# Single mutations in a minibinder against a DUF4174 domain-containing protein

The target was a DUF4174 domain-containing protein.

Target sequence: MRSALILSITLLYSATAWTYPAYATHYQHRSVIYFAPTNDEHVKQFLLETLINDCELQDRDLITMVVTEDGFTNPVWVKHEFNLSALFDVYDVKPGSHTAVLIGKDGTEKLRWGKQTNWELIKQTIDVMPIRQYEIETRNSPCSA

Starting minibinder sequence: MTLEEFLKKYIAFLAKKGDKSAKRFVRRIRRLLKKKKYSRAAKLMQEYYEENNLDIKELLDLI

Predicted complex (target, then binder):
Amino acid sequence: MRSALILSITLLYSATAWTYPAYATHYQHRSVIYFAPTNDEHVKQFLLETLINDCELQDRDLITMVVTEDGFTNPVWVKHEFNLSALFDVYDVKPGSHTAVLIGKDGTEKLRWGKQTNWELIKQTIDVMPIRQYEIETRNSPCSA
Amino acid sequence: MTLEEFLKKYIAFLAKKGDKSAKRFVRRIRRLLKKKKYSRAAKLMQEYYEENNLDIKELLDLI
Repeated sequence: MRSALILSITLLYSATAWTYPAYATHYQHRSVIYFAPTNDEHVKQFLLETLINDCELQDRDLITMVVTEDGFTNPVWVKHEFNLSALFDVYDVKPGSHTAVLIGKDGTEKLRWGKQTNWELIKQTIDVMPIRQYEIETRNSPCSA
Repeated sequence: MTLEEFLKKYIAFLAKKGDKSAKRFVRRIRRLLKKKKYSRAAKLMQEYYEENNLDIKELLDLI
């Protein structure tokens, strides 16, 4: 069923990029997309923070990505899977701003913020979701010693 | 950059810094890296910085 959905999307738009809500719902992951004008110090701080919080992000099926107006992405595969200008449009990102969004497994926006990421708020927002409570009960945390 | 690549740079950074008080912490990180437990190593690093009131911004140059 999941493989059939991927194939259906790709067949309809041969060599076309994903829409982000469809990608998130198909692969059943949560996402943070961090939008910025360039790969600046705020982007570097976000990237450092994602590395430090890796186990807690992984535990929540949370992938992270950066997309900049001048075409930088992290991970690099993001620019190959998505139309970058469409990403800015879908999330109504103001040109020149640092804007980040949390996207649930249903493809919908749950939080929006600016330059500084509050990782505790993100975790709290995810952890009250019924699907997340089921995951906690049924899965081992990669953060355990 | 991958988490593994970052952690390798971090170990080199600590070696240059030469802080004796971090020797046990460095050994734990190296052991986790040998076992390829990268997410656990990152969590240990986070806990170490929090417990010692250290600022992770010192690591920005590694990014």

All structures and outcomes described here are predictions from a structural model, plausible but not verified by experiment.

## 1. L60Y

The predicted effect of L60Y was weaker binding. Leu60, in the binder's fourth helix, had rested against the target's Lys44, Gln45 and Leu48. Tyrosine kept Lys44 and Leu48, reached Glu41 and replaced the packing on Gln45 with a hydrogen bond.

Elsewhere, the binder's Tyr49 met target Ile52, its Ser39 moved from target Cys55 to Pro142, and its Leu3 lost target Leu51. That lost hydrophobic contact may have offset the gains, although the contacts alone did not settle the cause. The starting design remained the incumbent, the best design so far.

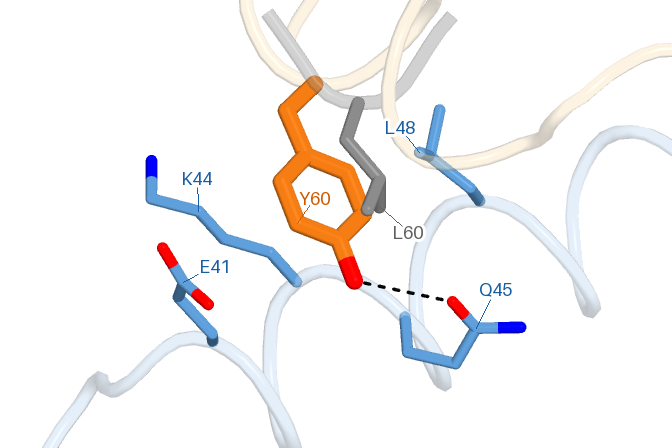
L60Y with target residues Glu41, Lys44, Gln45 and Leu48, showing the old side chain in gray, the new one in orange and the target's residues in blue. Throughout, dashed lines are the polar contacts of just the one model drawn; the description keeps to bonds found in a majority of the models.

## 2. F6H

Against the target, the F6H candidate was predicted to perform far worse than the incumbent. Phe6, in the binder's first helix, had covered the target's Leu48 and Leu51. With histidine there, the model could not place the binder reliably. Histidine retains a flat ring but is smaller and more polar, which probably made it a poor partner for a leucine surface. Phe6 was kept.

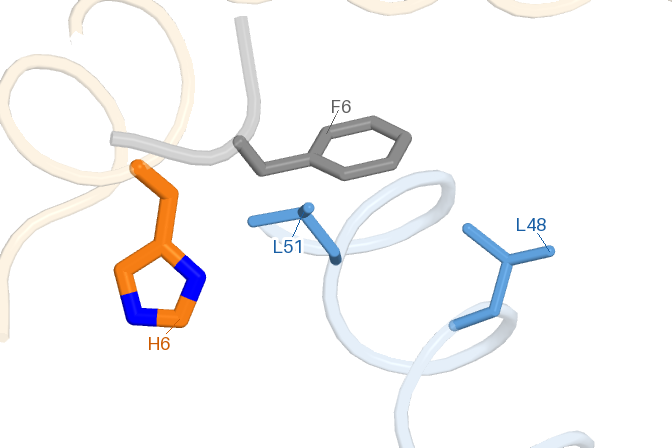
F6H with target residues Leu48 and Leu51.

## 3. I63F

For I63F, the predicted outcome was a loss of affinity. Ile63, the binder's C-terminal residue, lay in a loop and touched the target's Lys44 and Leu48. Phenylalanine kept Leu48 and reached Leu47 and Leu51, but left Lys44. The rigid ring may have fitted this site less well than an aliphatic side chain, despite its wider reach across the leucines. The mutation was not retained.

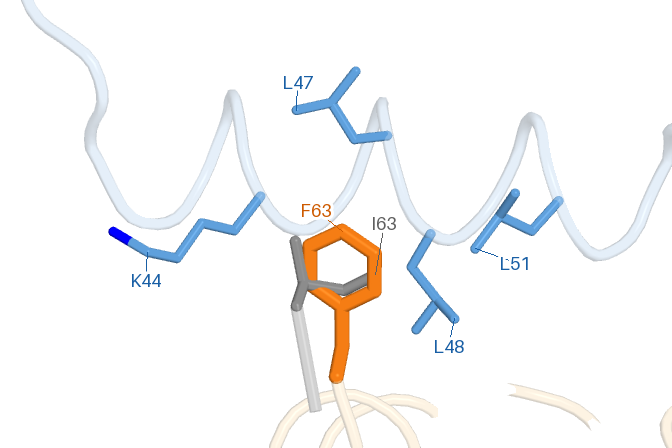
I63F with target residues Lys44, Leu47, Leu48 and Leu51.

## 4. K43E

K43E was expected to make binding much weaker. Lys43, in the binder's third helix, had formed a salt bridge with the target's Glu56, whereas glutamate found no stable partner. The binder shifted: its Lys57 and Leu60 met target Glu41, while its Leu3 left target Asp54 and its Ser39 left target Cys55.

Repulsion was a plausible cause, since the mutation introduced a negative charge near the target's acidic Asp54 and Glu56. The incumbent was unchanged.

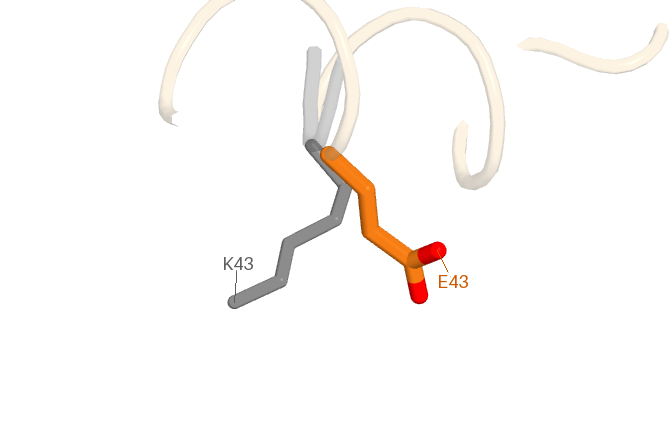
K43E, with the old binder laid onto the new pose and no target residue close enough to be drawn.

## 5. I56W

In the model, the I56W candidate performed on par with the incumbent. Ile56, in the binder's fourth helix, had packed against the target's Leu48 and Ile52. Tryptophan touched only Ile52, and the binder's Met45 lost its own contact with that residue. The broad indole ring may have compensated for the lost packing in this design, but it brought no net benefit, and Ile56 stayed.

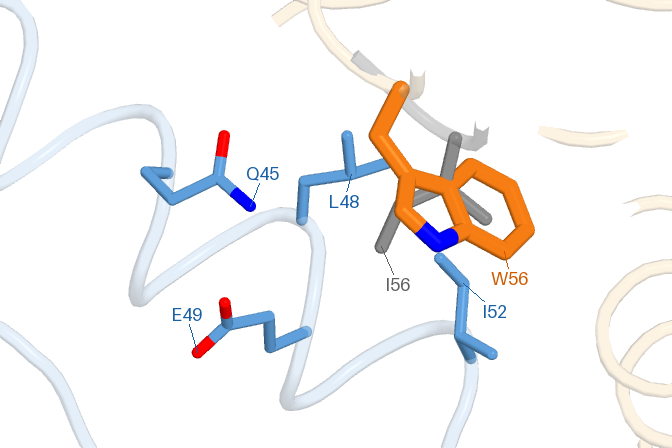
I56W with target residues Gln45, Leu48, Glu49 and Ile52.

## 6. L3E

The predicted outcome of L3E was a large loss of affinity. Leu3, in the binder's first helix, had lain against the target's Leu51 and Asp54, and the glutamate candidate yielded no dependable model of the complex. A carboxylate probably suited neither neighbor, being costly to bury against a leucine and repelled by an aspartate. The candidate was discarded.

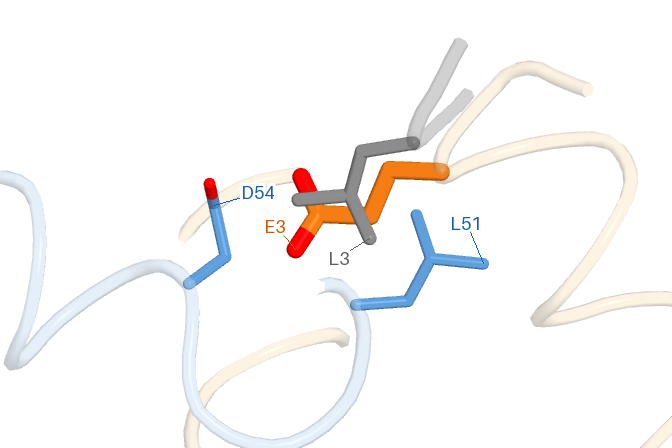
L3E with target residues Leu51 and Asp54.

## 7. M45F

The predicted effect of M45F was stronger binding. Both methionine and phenylalanine at this position in the binder's third helix packed against the target's Ile52, so the differences appeared nearby. The binder's Ala42 settled against target Asp54 and Cys55, and its Gln46 formed a hydrogen bond with target Glu56. Its Ser39 left target Cys55, and the salt bridge from its Lys43 to target Glu56 disappeared.

The stiffer, bulkier ring may have seated the helix more favorably. The salt bridge was evidently dispensable here, consistent with K43E having suffered from its added negative charge. This candidate became the incumbent.

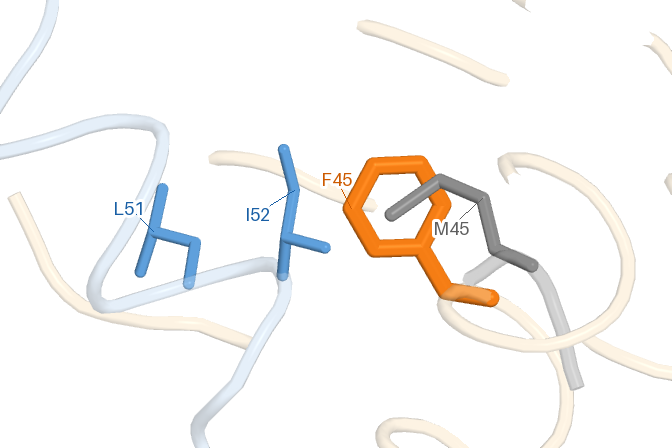
M45F with target residues Leu51 and Ile52.

## 8. L60Y in the M45F design

With Phe45 in the binder, the L60Y candidate was predicted to perform far better than the incumbent. Tyr60 preserved all of leucine's packing on the target's Lys44, Gln45 and Leu48, extended it to Glu41 and added a hydrogen bond to Gln45. The binder's Phe45 also reached target Leu51, while its Ile56 lost target Glu49.

Tyrosine can suit such a mixed surface, as its ring covers nonpolar atoms while its hydroxyl engages polar groups. The same mutation had lowered predicted affinity in the starting design, which differed only at position 45, so its benefit depended on Phe45. One possible reason was that the binder now gained a contact with target Leu51 where it had previously lost one. The double mutant became the incumbent.

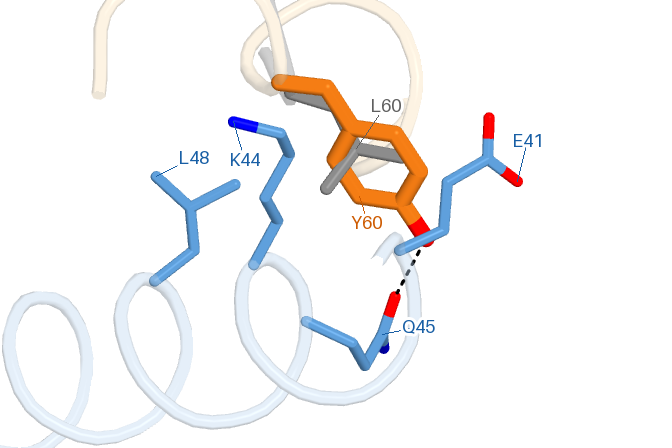
L60Y with target residues Glu41, Lys44, Gln45 and Leu48.

## 9. K8R

For K8R, the prediction was essentially no change in affinity. Neither lysine nor arginine at this position in the binder's first helix made a lasting contact with the target. The exchange also conserved the positive charge, which probably left the interface undisturbed. The incumbent, with Phe45 and Tyr60, was retained.

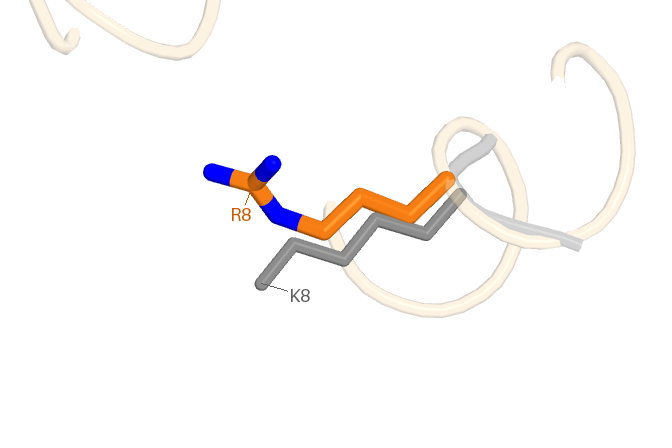
K8R, with no target residue close enough to be drawn.

## 10. I56W in the M45F/L60Y design

In this background, I56W was expected to weaken binding sharply. The binder's Ile56 had packed against the target's Gln45, Leu48 and Ile52, and tryptophan kept Gln45 and Leu48 but lost Ile52. The binder's Tyr60, a helical turn away, lost both its hydrogen bond to target Gln45 and its packing on target Leu48.

The indole probably crowded the tyrosine out of position. That would explain why a mutation tolerated beside Leu60 in the starting design was costly here. Ile56 was kept.

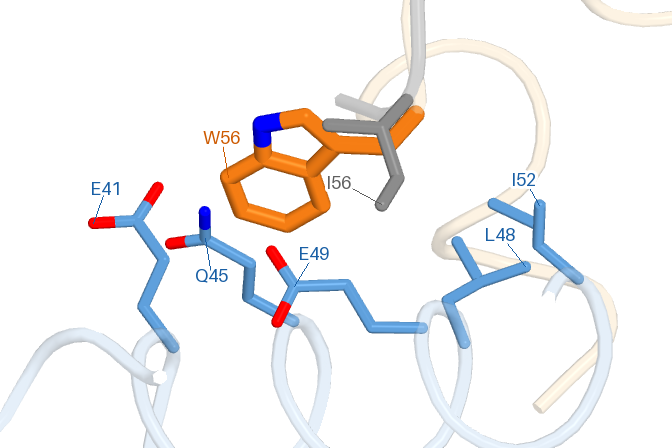
I56W with target residues Glu41, Gln45, Leu48, Glu49 and Ile52.

## 11. K37R

The K37R candidate was predicted to perform about as well as the incumbent. Position 37 lay in the binder loop preceding the third helix, and neither side chain engaged the target consistently. Arginine offers more hydrogen-bond donors than lysine, but they apparently had no target partner here. The mutation was not carried forward.

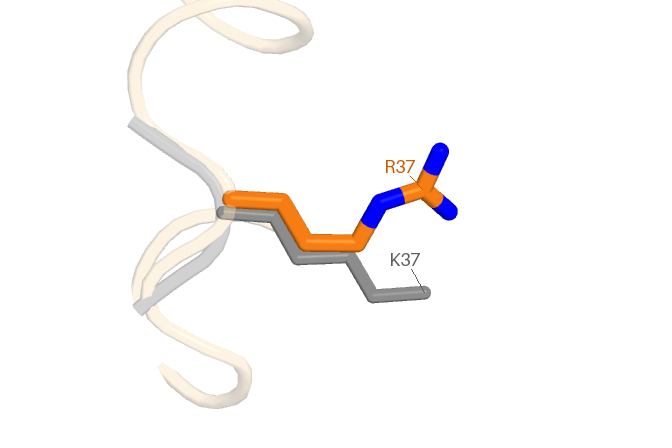
K37R, with no target residue close enough to be drawn.

## 12. S39A

The computed outcome of S39A was little or no change in affinity. In the incumbent, Ser39 of the binder's third helix formed a hydrogen bond with the target's Gln58 and packed against its Pro142. Alanine kept the proline contact but lost the hydrogen bond. That bond probably contributed little, as is common when water can satisfy the same polar groups. Ser39 remained.

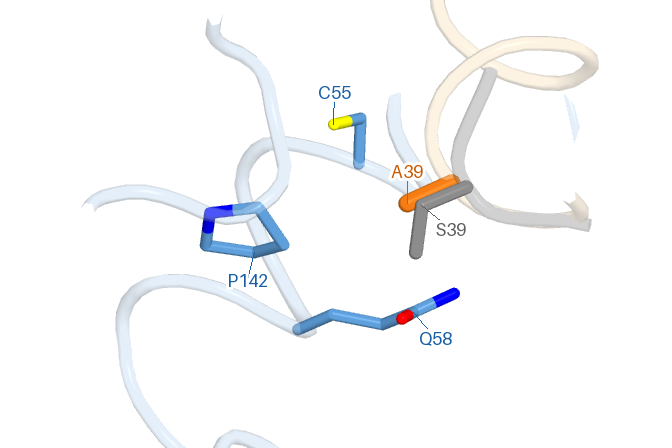
S39A with target residues Cys55, Gln58 and Pro142.

## 13. I63L

I63L was expected to make binding neither stronger nor weaker. The binder's terminal Ile63 by now touched the target's Lys44, Leu47 and Leu48, and leucine reproduced these contacts. Together with the earlier phenylalanine result, this suggested that the site favored a medium-sized aliphatic side chain and was indifferent to where it branched. The incumbent stood.

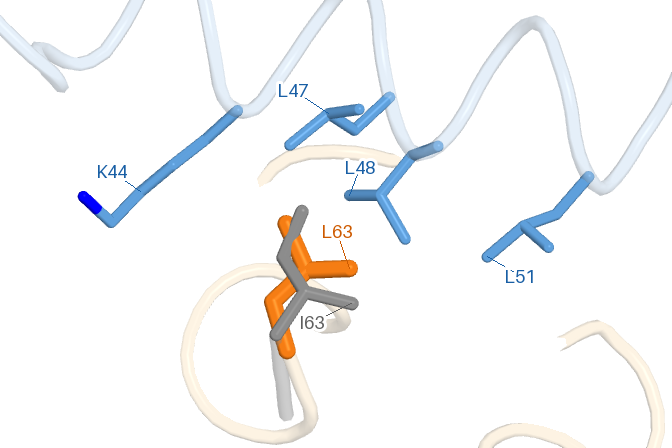
I63L with target residues Lys44, Leu47, Leu48 and Leu51.

## 14. E50K

Against the target, the modelled E50K candidate roughly matched the incumbent. Neither glutamate nor lysine at this position in the binder's third helix held a contact with the target. Unlike K43E in the same helix, this charge reversal involved a residue outside the interface, suggesting that the location of a charge mattered more than the binder's net charge. Glu50 was kept.

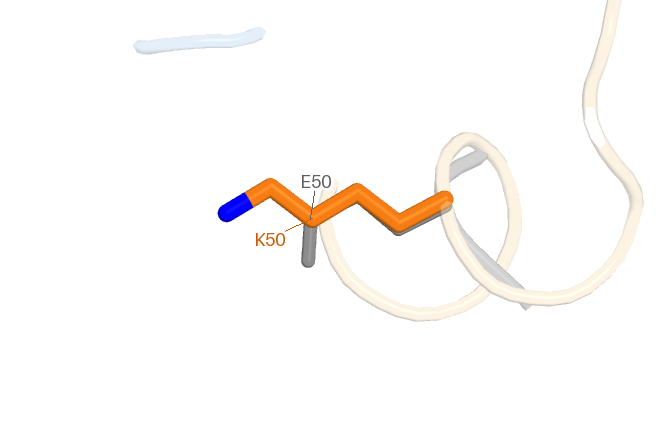
E50K, with no target residue close enough to be drawn.

## 15. F6I

For F6I, the predicted outcome was a large drop in affinity. The binder's Phe6 still covered the target's Leu48 and Leu51, and replacing it with isoleucine left the binding mode uncertain. Isoleucine is hydrophobic but shorter and branched close to the backbone. Since histidine had also fared badly, the position appeared to need the size and nonpolar face of a phenyl ring together. The candidate was rejected.

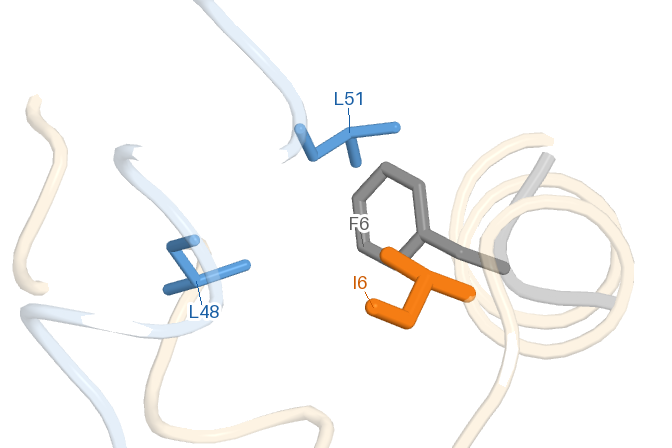
F6I with target residues Leu48 and Leu51.

## 16. A42L

The predicted effect of A42L was much weaker binding. Ala42, in the binder's third helix, had sat against the target's Asp54 and Cys55, and with leucine the model found no convincing arrangement of the complex. Contact through a lone methyl group implies a close approach, so the larger side chain probably held the helix away from the target. Ala42 was retained.

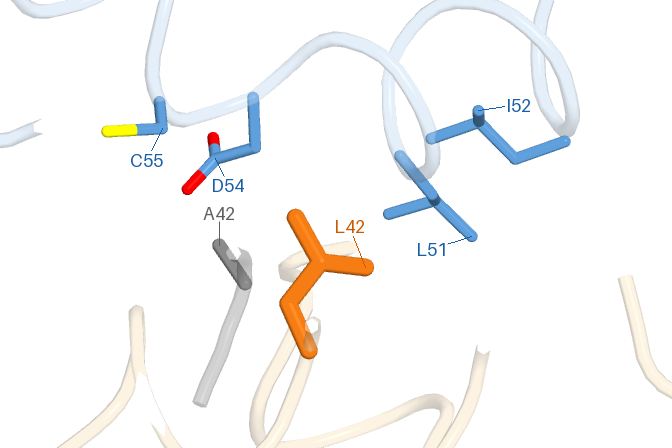
A42L with target residues Leu51, Ile52, Asp54 and Cys55.

## 17. F45A

The F45A candidate was predicted to perform far worse than the incumbent. The binder's Phe45 had packed against the target's Leu51 and Ile52, whereas alanine made no persistent contact. The binder's Leu3 also lost target Leu51, its Ala42 lost target Asp54, and its Gln46 lost the hydrogen bond to target Glu56.

The latter contacts of Ala42 and Gln46 had first appeared with M45F, supporting the inference that the ring positioned its neighbors as well as covering hydrophobic surface. Phe45 was kept.

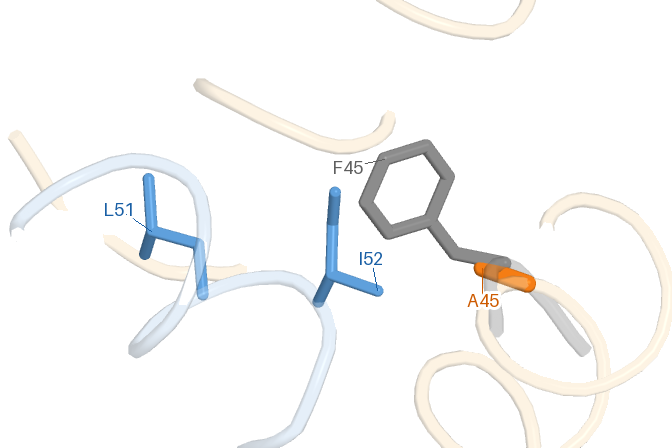
F45A with target residues Leu51 and Ile52.

## The best design and what the predictions favored

The best design was candidate 8, which carried M45F and L60Y. It was predicted to bind far better than the starting design, and its interface was modelled with confidence.

Final sequence: MTLEEFLKKYIAFLAKKGDKSAKRFVRRIRRLLKKKKYSRAAKLFQEYYEENNLDIKELYDLI

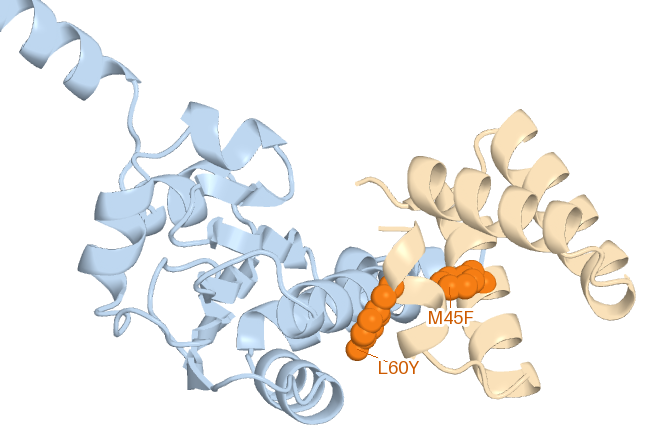
The final complex, with the target in pale blue, the binder in pale orange and the side chains changed by M45F and L60Y as orange spheres.

The predictions favored close hydrophobic coverage of the target's helical patch of Leu47, Leu48, Leu51 and Ile52. On the binder, this meant phenylalanine at positions 6 and 45, a nonpolar residue such as leucine at 3, and medium-sized aliphatic side chains at 56 and 63. The binder's Tyr49 and Leu59 also touched this patch but were not varied.

At the polar margins, they favored tyrosine at binder position 60, packing along target Glu41, Lys44 and Gln45 and hydrogen bonding to Gln45, but only with Phe45 present. Binder position 42 called for a small residue against target Asp54 and Cys55, beside the hydrogen bond from binder Gln46 to target Glu56. The substitutions tried at binder positions 8, 37, 39 and 50 made little difference.

The changes to avoid, according to the model, were negative charge at binder positions 3 and 43, near the target's Asp54 and Glu56; smaller or more polar residues at 6; a small residue at 45; and extra bulk at 42, at 63, or at 56 when Tyr60 was present.